Interviewer: The target is a Trigger factor C-terminal domain-containing protein from Lactonifactor, with this sequence: MGCSDYVKELKYLQIRLDQSNMDEPQIKEALLEKAAEQSTIDVPEDQVQREYTALVQAAKQKIRYEYMAEGKPFYGFPESLYTALESLRAEAYCSVKTELLLQAVIEAEHLEISREELEREGLASAKRLEVTPEMARMFYGDDYGLLKNDLLRRKAIDLIYEHAVLV

The starting design is a 78-residue minibinder: RLKRELEEIFYEAYRIVLKILAEARRRRGGGGGRSLEEMLANIPEEVIADLSPEERAALVIFADDPEFARERARKALR

How does it sit on the target?

Designer: All structures and binding effects here are computed predictions, with nothing measured in a laboratory. The binder's helices 1, 4 and 5 gather around the target's helical stretch from E51 to A69. There, binder F10 and F68 cover target A58, and binder D64 hydrogen-bonds to target Q61. Helices 1, 2 and 5 also meet a hydrophobic patch formed by target L129, M135, M138 and F139. Salt bridges form near both ends of the binder.

Interviewer: What happens with F10M and R56L?

Designer: The pair is predicted to be harmful. In helix 1, M10 still meets target Q61 but loses the ring's contact with target A58, and binder D64 loses its hydrogen bond. Position 56 in helix 4 has no stable contact either way. The starting design remains the template, the best design so far on which each variant is built.

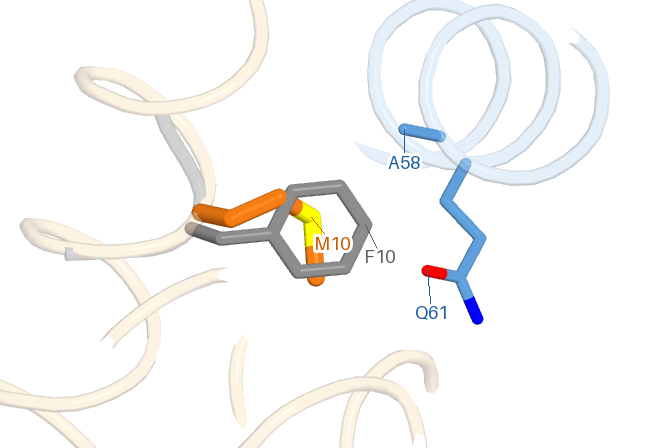
Binder F10M beside target A58 and Q61, with the old side chain gray, the new one orange and target residues blue. Dashes in these pictures mark polar contacts in a single prediction; the text goes by what most predictions agree on, which may be fewer bonds.

Interviewer: And K3E with L77M?

Designer: That is a predicted gain, and both replacements enter the template. In helix 1, E3 stays against target L55, leaves S95 and makes a backbone hydrogen bond to E91, despite nearby negative charges on target E51 and E91. In helix 5, M77 trades target F139 for L129 and Y140. Flexible methionine may fit that patch better, but either replacement could be responsible.

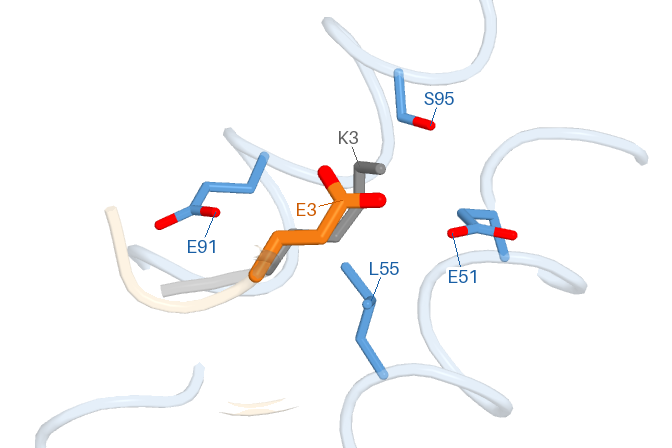
Binder K3E with target E51, L55, E91 and S95.

Interviewer: What about E3M, E5V and R15K?

Designer: Predicted affinity is about the same, so the template stays. All lie in helix 1. M3 removes the like-charge pairing and rests against target L55, E91 and S95. V5 and K15 firm up faint contacts with target K62 and L129, respectively, but binder M77 loses L129. These shifts may cancel.

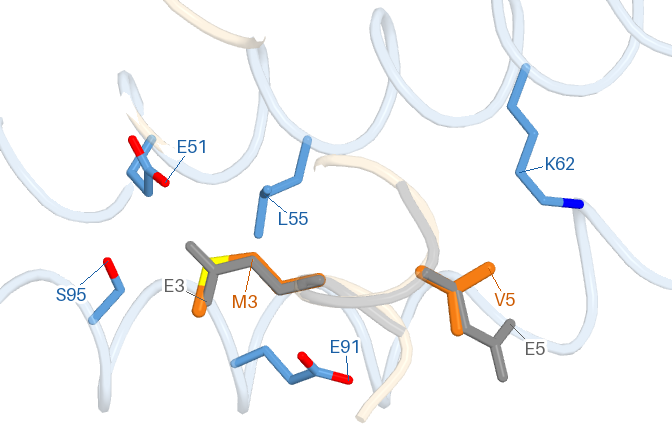
Binder E3M and E5V with target E51, L55, K62, E91 and S95.

Interviewer: How do I61A, D64M and R72M fare?

Designer: They come out behind in the prediction. In helix 4, the small A61 keeps target Y65 but no longer reaches Q61, and M64 gives up aspartate's hydrogen bond to that glutamine. In helix 5, M72 exchanges a salt bridge to target E51 for contact with target A58. Losing these polar partnerships plausibly costs more than the added hydrophobicity returns.

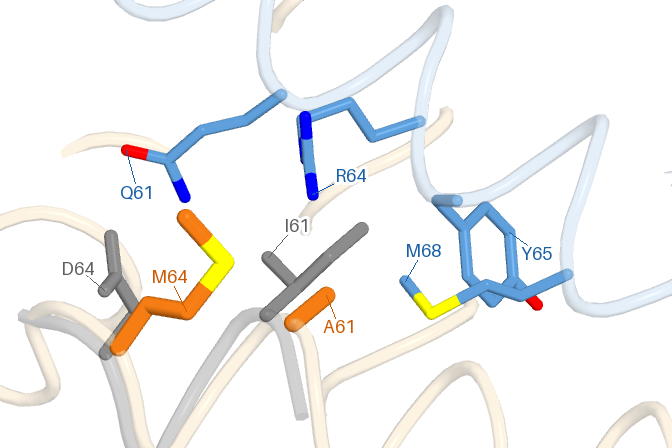
Binder I61A and D64M with target Q61, R64, Y65 and M68.

Interviewer: What do L2Q, E3I and M39I do?

Designer: They are predicted to be harmless, but aren't kept. At the start of helix 1, Q2 adds hydrogen bonds to target S87 and E91, while I3 keeps target L55 without the charge. In helix 2, I39 loses target M135 and only grazes M138. New hydrogen bonds may bring little when water could satisfy the same groups.

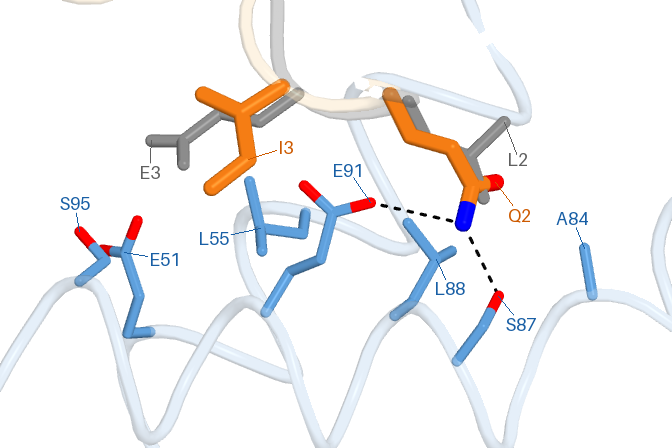
Binder L2Q and E3I with target L55, S87, L88, E91 and their neighbors.

Interviewer: And R15I, A57Y and D64Q?

Designer: They bring a large predicted loss. I15 settles against target L129, but binder Y11 and L18 lose that residue. In helix 4, Y57 keeps alanine's contacts and adds a hydrogen bond to the backbone of target M68, while Q64 no longer bonds to target Q61. The missing bond could be responsible, as could tyrosine's bulk where alanine fits closely.

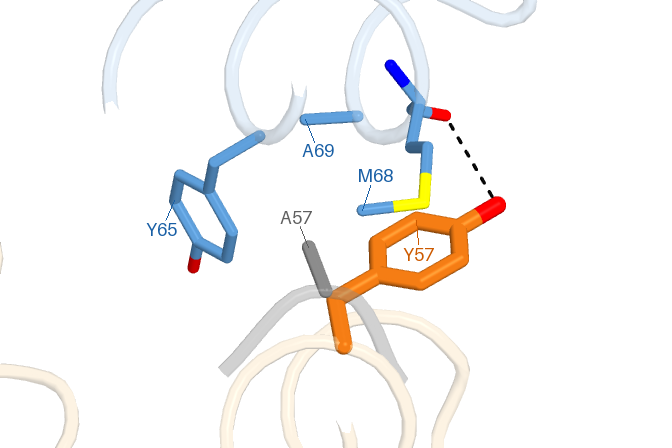
Binder A57Y with target Y65, M68 and A69.

Interviewer: What comes of R1H with M39S?

Designer: Predicted affinity is essentially unchanged. At the binder's tip, H1 loses arginine's salt bridges to target E29 and E33. The short S39 gives up most of methionine's contact with target M135 and M138. Neither set of contacts appears essential, and the template stays.

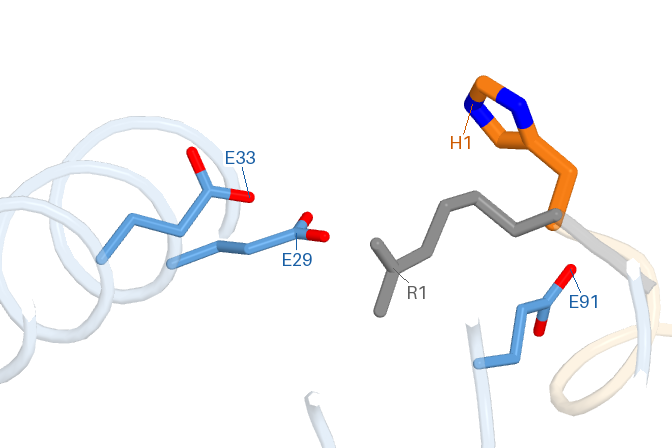
Binder R1H with target E29, E33 and E91.

Interviewer: How about F68Q and R74W?

Designer: Predicted affinity is far lower. Both sit in helix 5. F68 lies across target A54, Q57 and A58, whereas Q68 only brushes that helix. W74 reaches target S125, Y140 and L147 but sacrifices the salt bridge to D150. A polar amide probably covers the alanines poorly, though the lost charge pair may also matter.

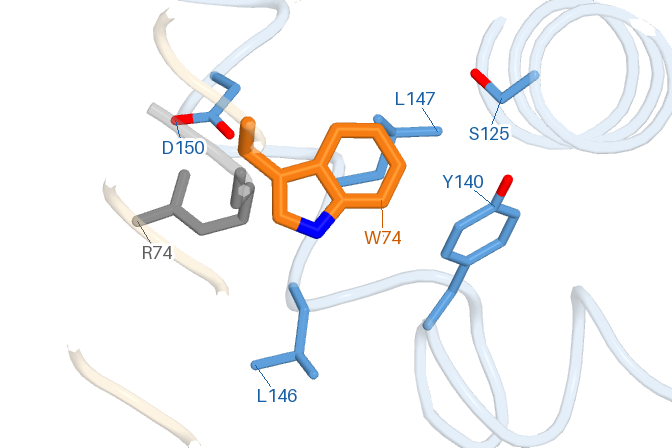
Binder R74W with target S125, Y140, L146, L147 and D150.

Interviewer: And I9H with L21I?

Designer: This helix 1 pair comes out level in the prediction and isn't kept. H9 lies against target K62 and Y65, as isoleucine does, and I21 makes firmer contact with target M135. Position 9 seems able to accommodate a ring.

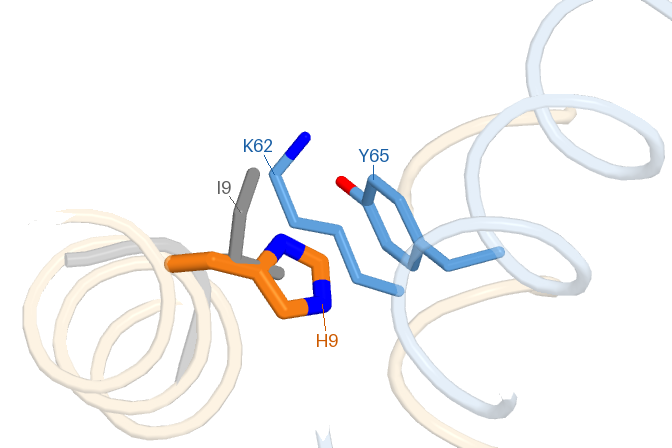
Binder I9H with target K62 and Y65.

Interviewer: What is the result for A22P and F68M?

Designer: It is a predicted loss. Binder M68 keeps target A58 but loses A54 and Q57, suggesting that a thin chain can't substitute for a broad ring. P22 gains contact with target M135, yet proline lacks a backbone amide hydrogen and may strain helix 1. The effects can't be separated here.

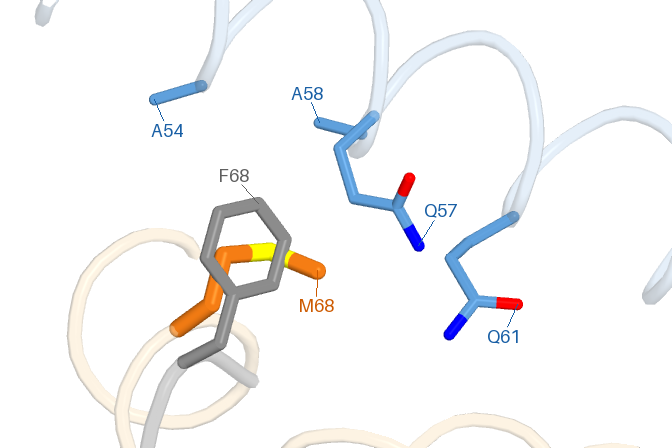
Binder F68M with target A54, Q57, A58 and Q61.

Interviewer: What about I9E and L18F?

Designer: Together they are predicted to be harmful. E9 keeps target K62 but loses Y65 and brings a negative charge near target E66. Further along helix 1, F18 keeps target V131 and exchanges L129 and F139 for M135. Both repulsion and lost hydrophobic contact are plausible causes.

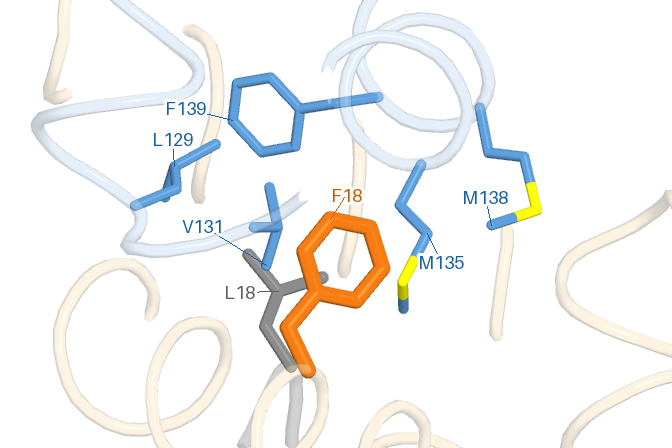
Binder L18F with target L129, V131, M135, M138 and F139.

Interviewer: How does a variant with E3A, R25I and L36F do?

Designer: It is predicted to be harmless, leaving the template as it is. A3 loses target L55 but retains the bond to E91, which involves the backbone. In helix 1, I25 gives up a salt bridge to target E134, and in helix 2, F36 shifts from target F139 to M138. Position 3 appears undemanding about its side chain.

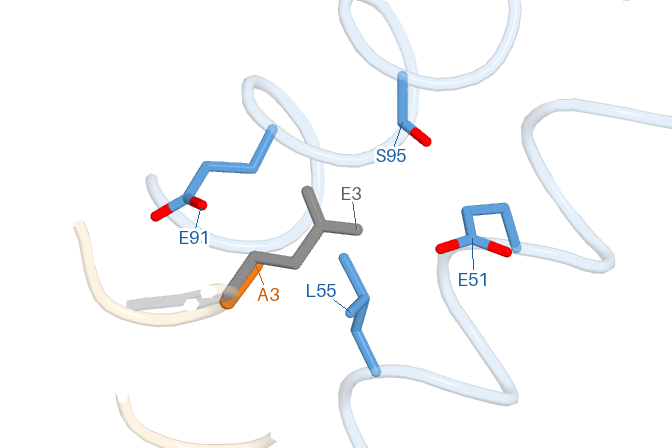
Binder E3A with target E51, L55, E91 and S95.

Interviewer: And L2W, A58V and R72H?

Designer: They come out far behind in the prediction. W2 adds contact with target A59 and A84, and V58 in helix 4 presses closer to target Y65. However, H72 loses the salt bridge to target E51, and binder D64 loses its bond to target Q61. The extra bulk may displace the binder from its polar partners.

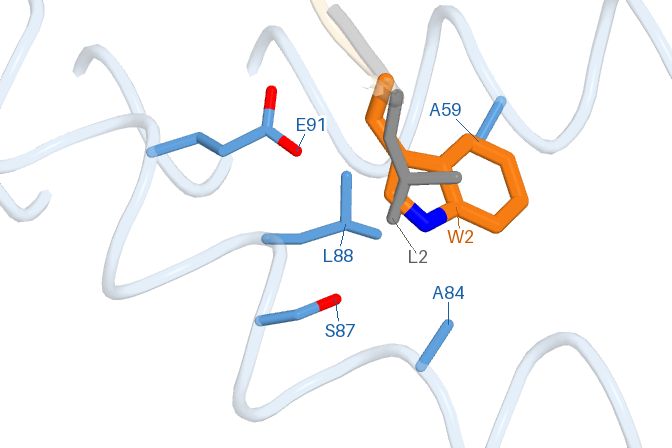
Binder L2W with target A59, A84, S87, L88 and E91.

Interviewer: What happens with F10Y, D64H and F68I?

Designer: That combination is predicted to be very harmful. Y10 keeps target A58 but loses Q61. H64 touches target Q61 but hydrogen-bonds to Q57 instead, and I68 retains only a glancing contact with target Q57. Binder I61 also leaves target Q61. Even replacements that stay aromatic or hydrophobic may upset a closely fitted cluster.

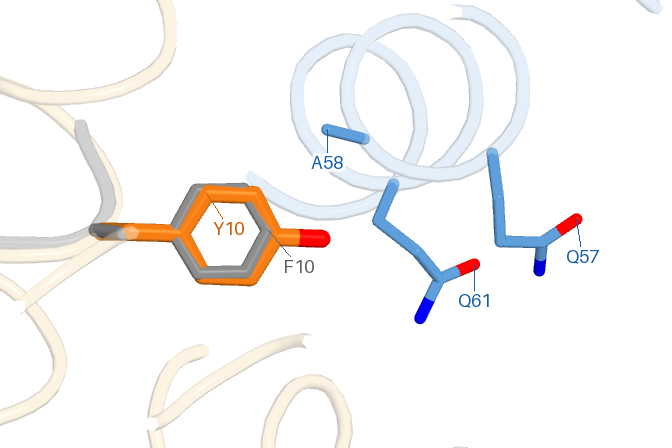
Binder F10Y with target Q57, A58 and Q61.

Interviewer: How about L2Q with V60Y?

Designer: There is no clear predicted gain or loss, so neither is kept. Q2 again bonds to target S87 and E91. In helix 4, Y60 keeps target M68 and adds R64, while binder I61 loses target Q61. The larger side chain seems to fit without adding much.

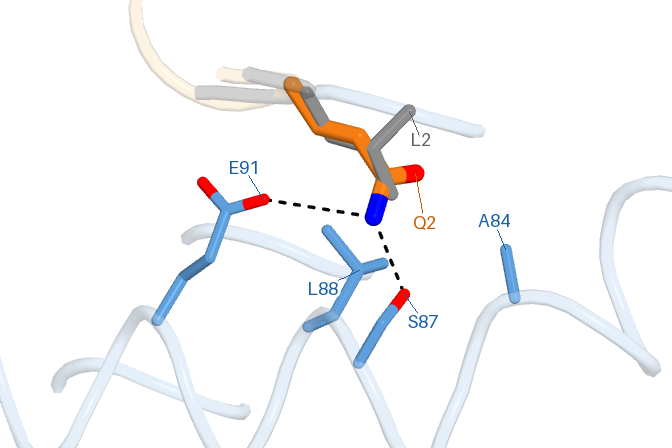
Binder L2Q with target A84, S87, L88 and E91.

Interviewer: And L18F with R34K?

Designer: Predicted affinity holds steady, as does the template. F18 again trades target L129 and F139 for M135, and loop residue 34 skims target M138 either way. Since L18F is tolerated here, I9E is the likelier cause of the earlier loss when those two are paired.

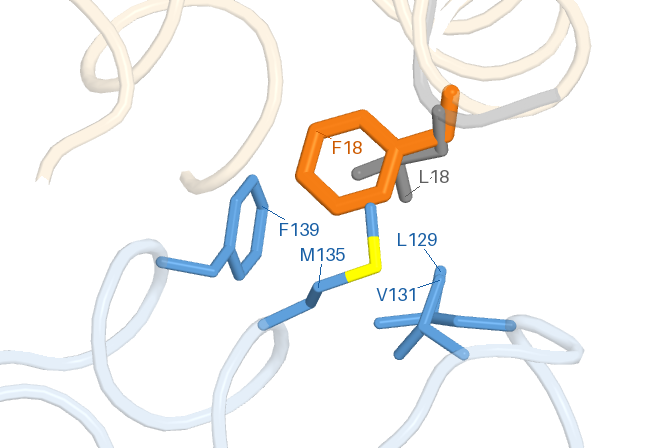
Binder L18F with target L129, V131, M135 and F139.

Interviewer: What do I9F, G33P and L36F do?

Designer: They come out ahead in the prediction, and all enter the template. F9 keeps target K62 and Y65 and extends to Q61. F36 meets target F139, as leucine does. P33 has no stable target contact, though it may stiffen its glycine-rich loop. Elsewhere, binder E3 gains a hydrogen bond to target S95, while binder R74 and K75 lose salt bridges to target D150 and E51. F9's broader coverage is a plausible explanation, but no variant isolates it.

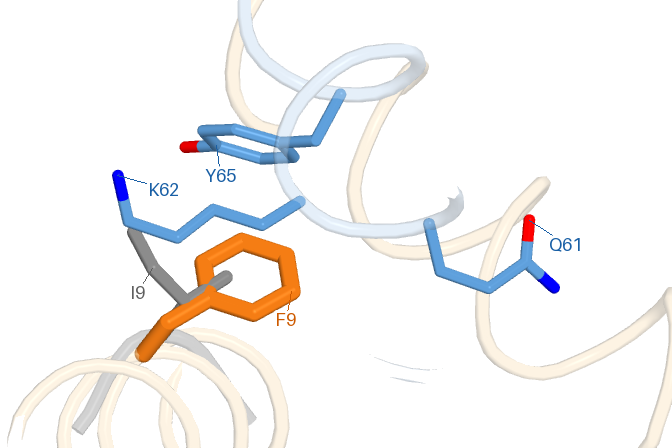
Binder I9F with target Q61, K62 and Y65.

Interviewer: Which design is best overall?

Designer: That one, carrying K3E, I9F, G33P, L36F and L77M. Its predicted affinity is far higher than the starting design's, and its interface is modelled with confidence. Its sequence is: RLERELEEFFYEAYRIVLKILAEARRRRGGGGPRSFEEMLANIPEEVIADLSPEERAALVIFADDPEFARERARKAMR

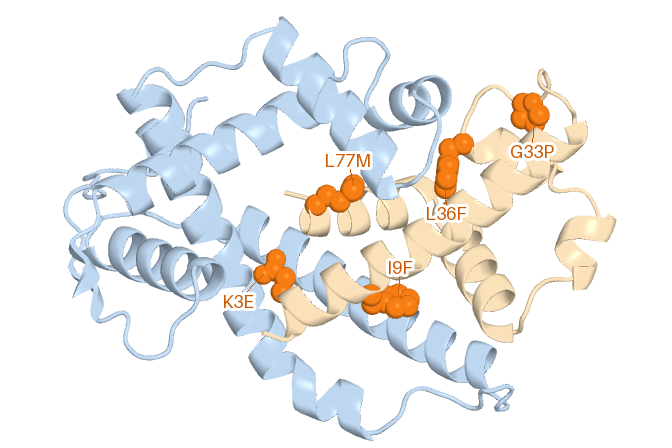
The whole final complex, with the target pale blue, the binder pale orange and side chains that differ from the start as orange spheres.

Interviewer: So what does this target want from a binder?

Designer: The predictions favor close hydrophobic coverage of the target helix from A54 to A69, with phenylalanines at binder positions 9, 10 and 68, a small A57 and a branched I61. They also favor specific polar partners. Every variant that loses the hydrogen bond from binder D64 to target Q61 falls behind, as do those replacing binder R72, which pairs with target E51. At the patch around target L129 and F139, they favor hydrophobic side chains such as binder L18, F36 and M77. Binder positions 1, 3 and 39 look permissive.

Because the replacements come in groups, advice on single positions is inference. The predictions argue against replacing binder F10 or F68, placing an acid at position 9, putting proline in helix 1, and adding bulk at positions 2, 57 or 58 at the expense of the hydrogen bond to target Q61.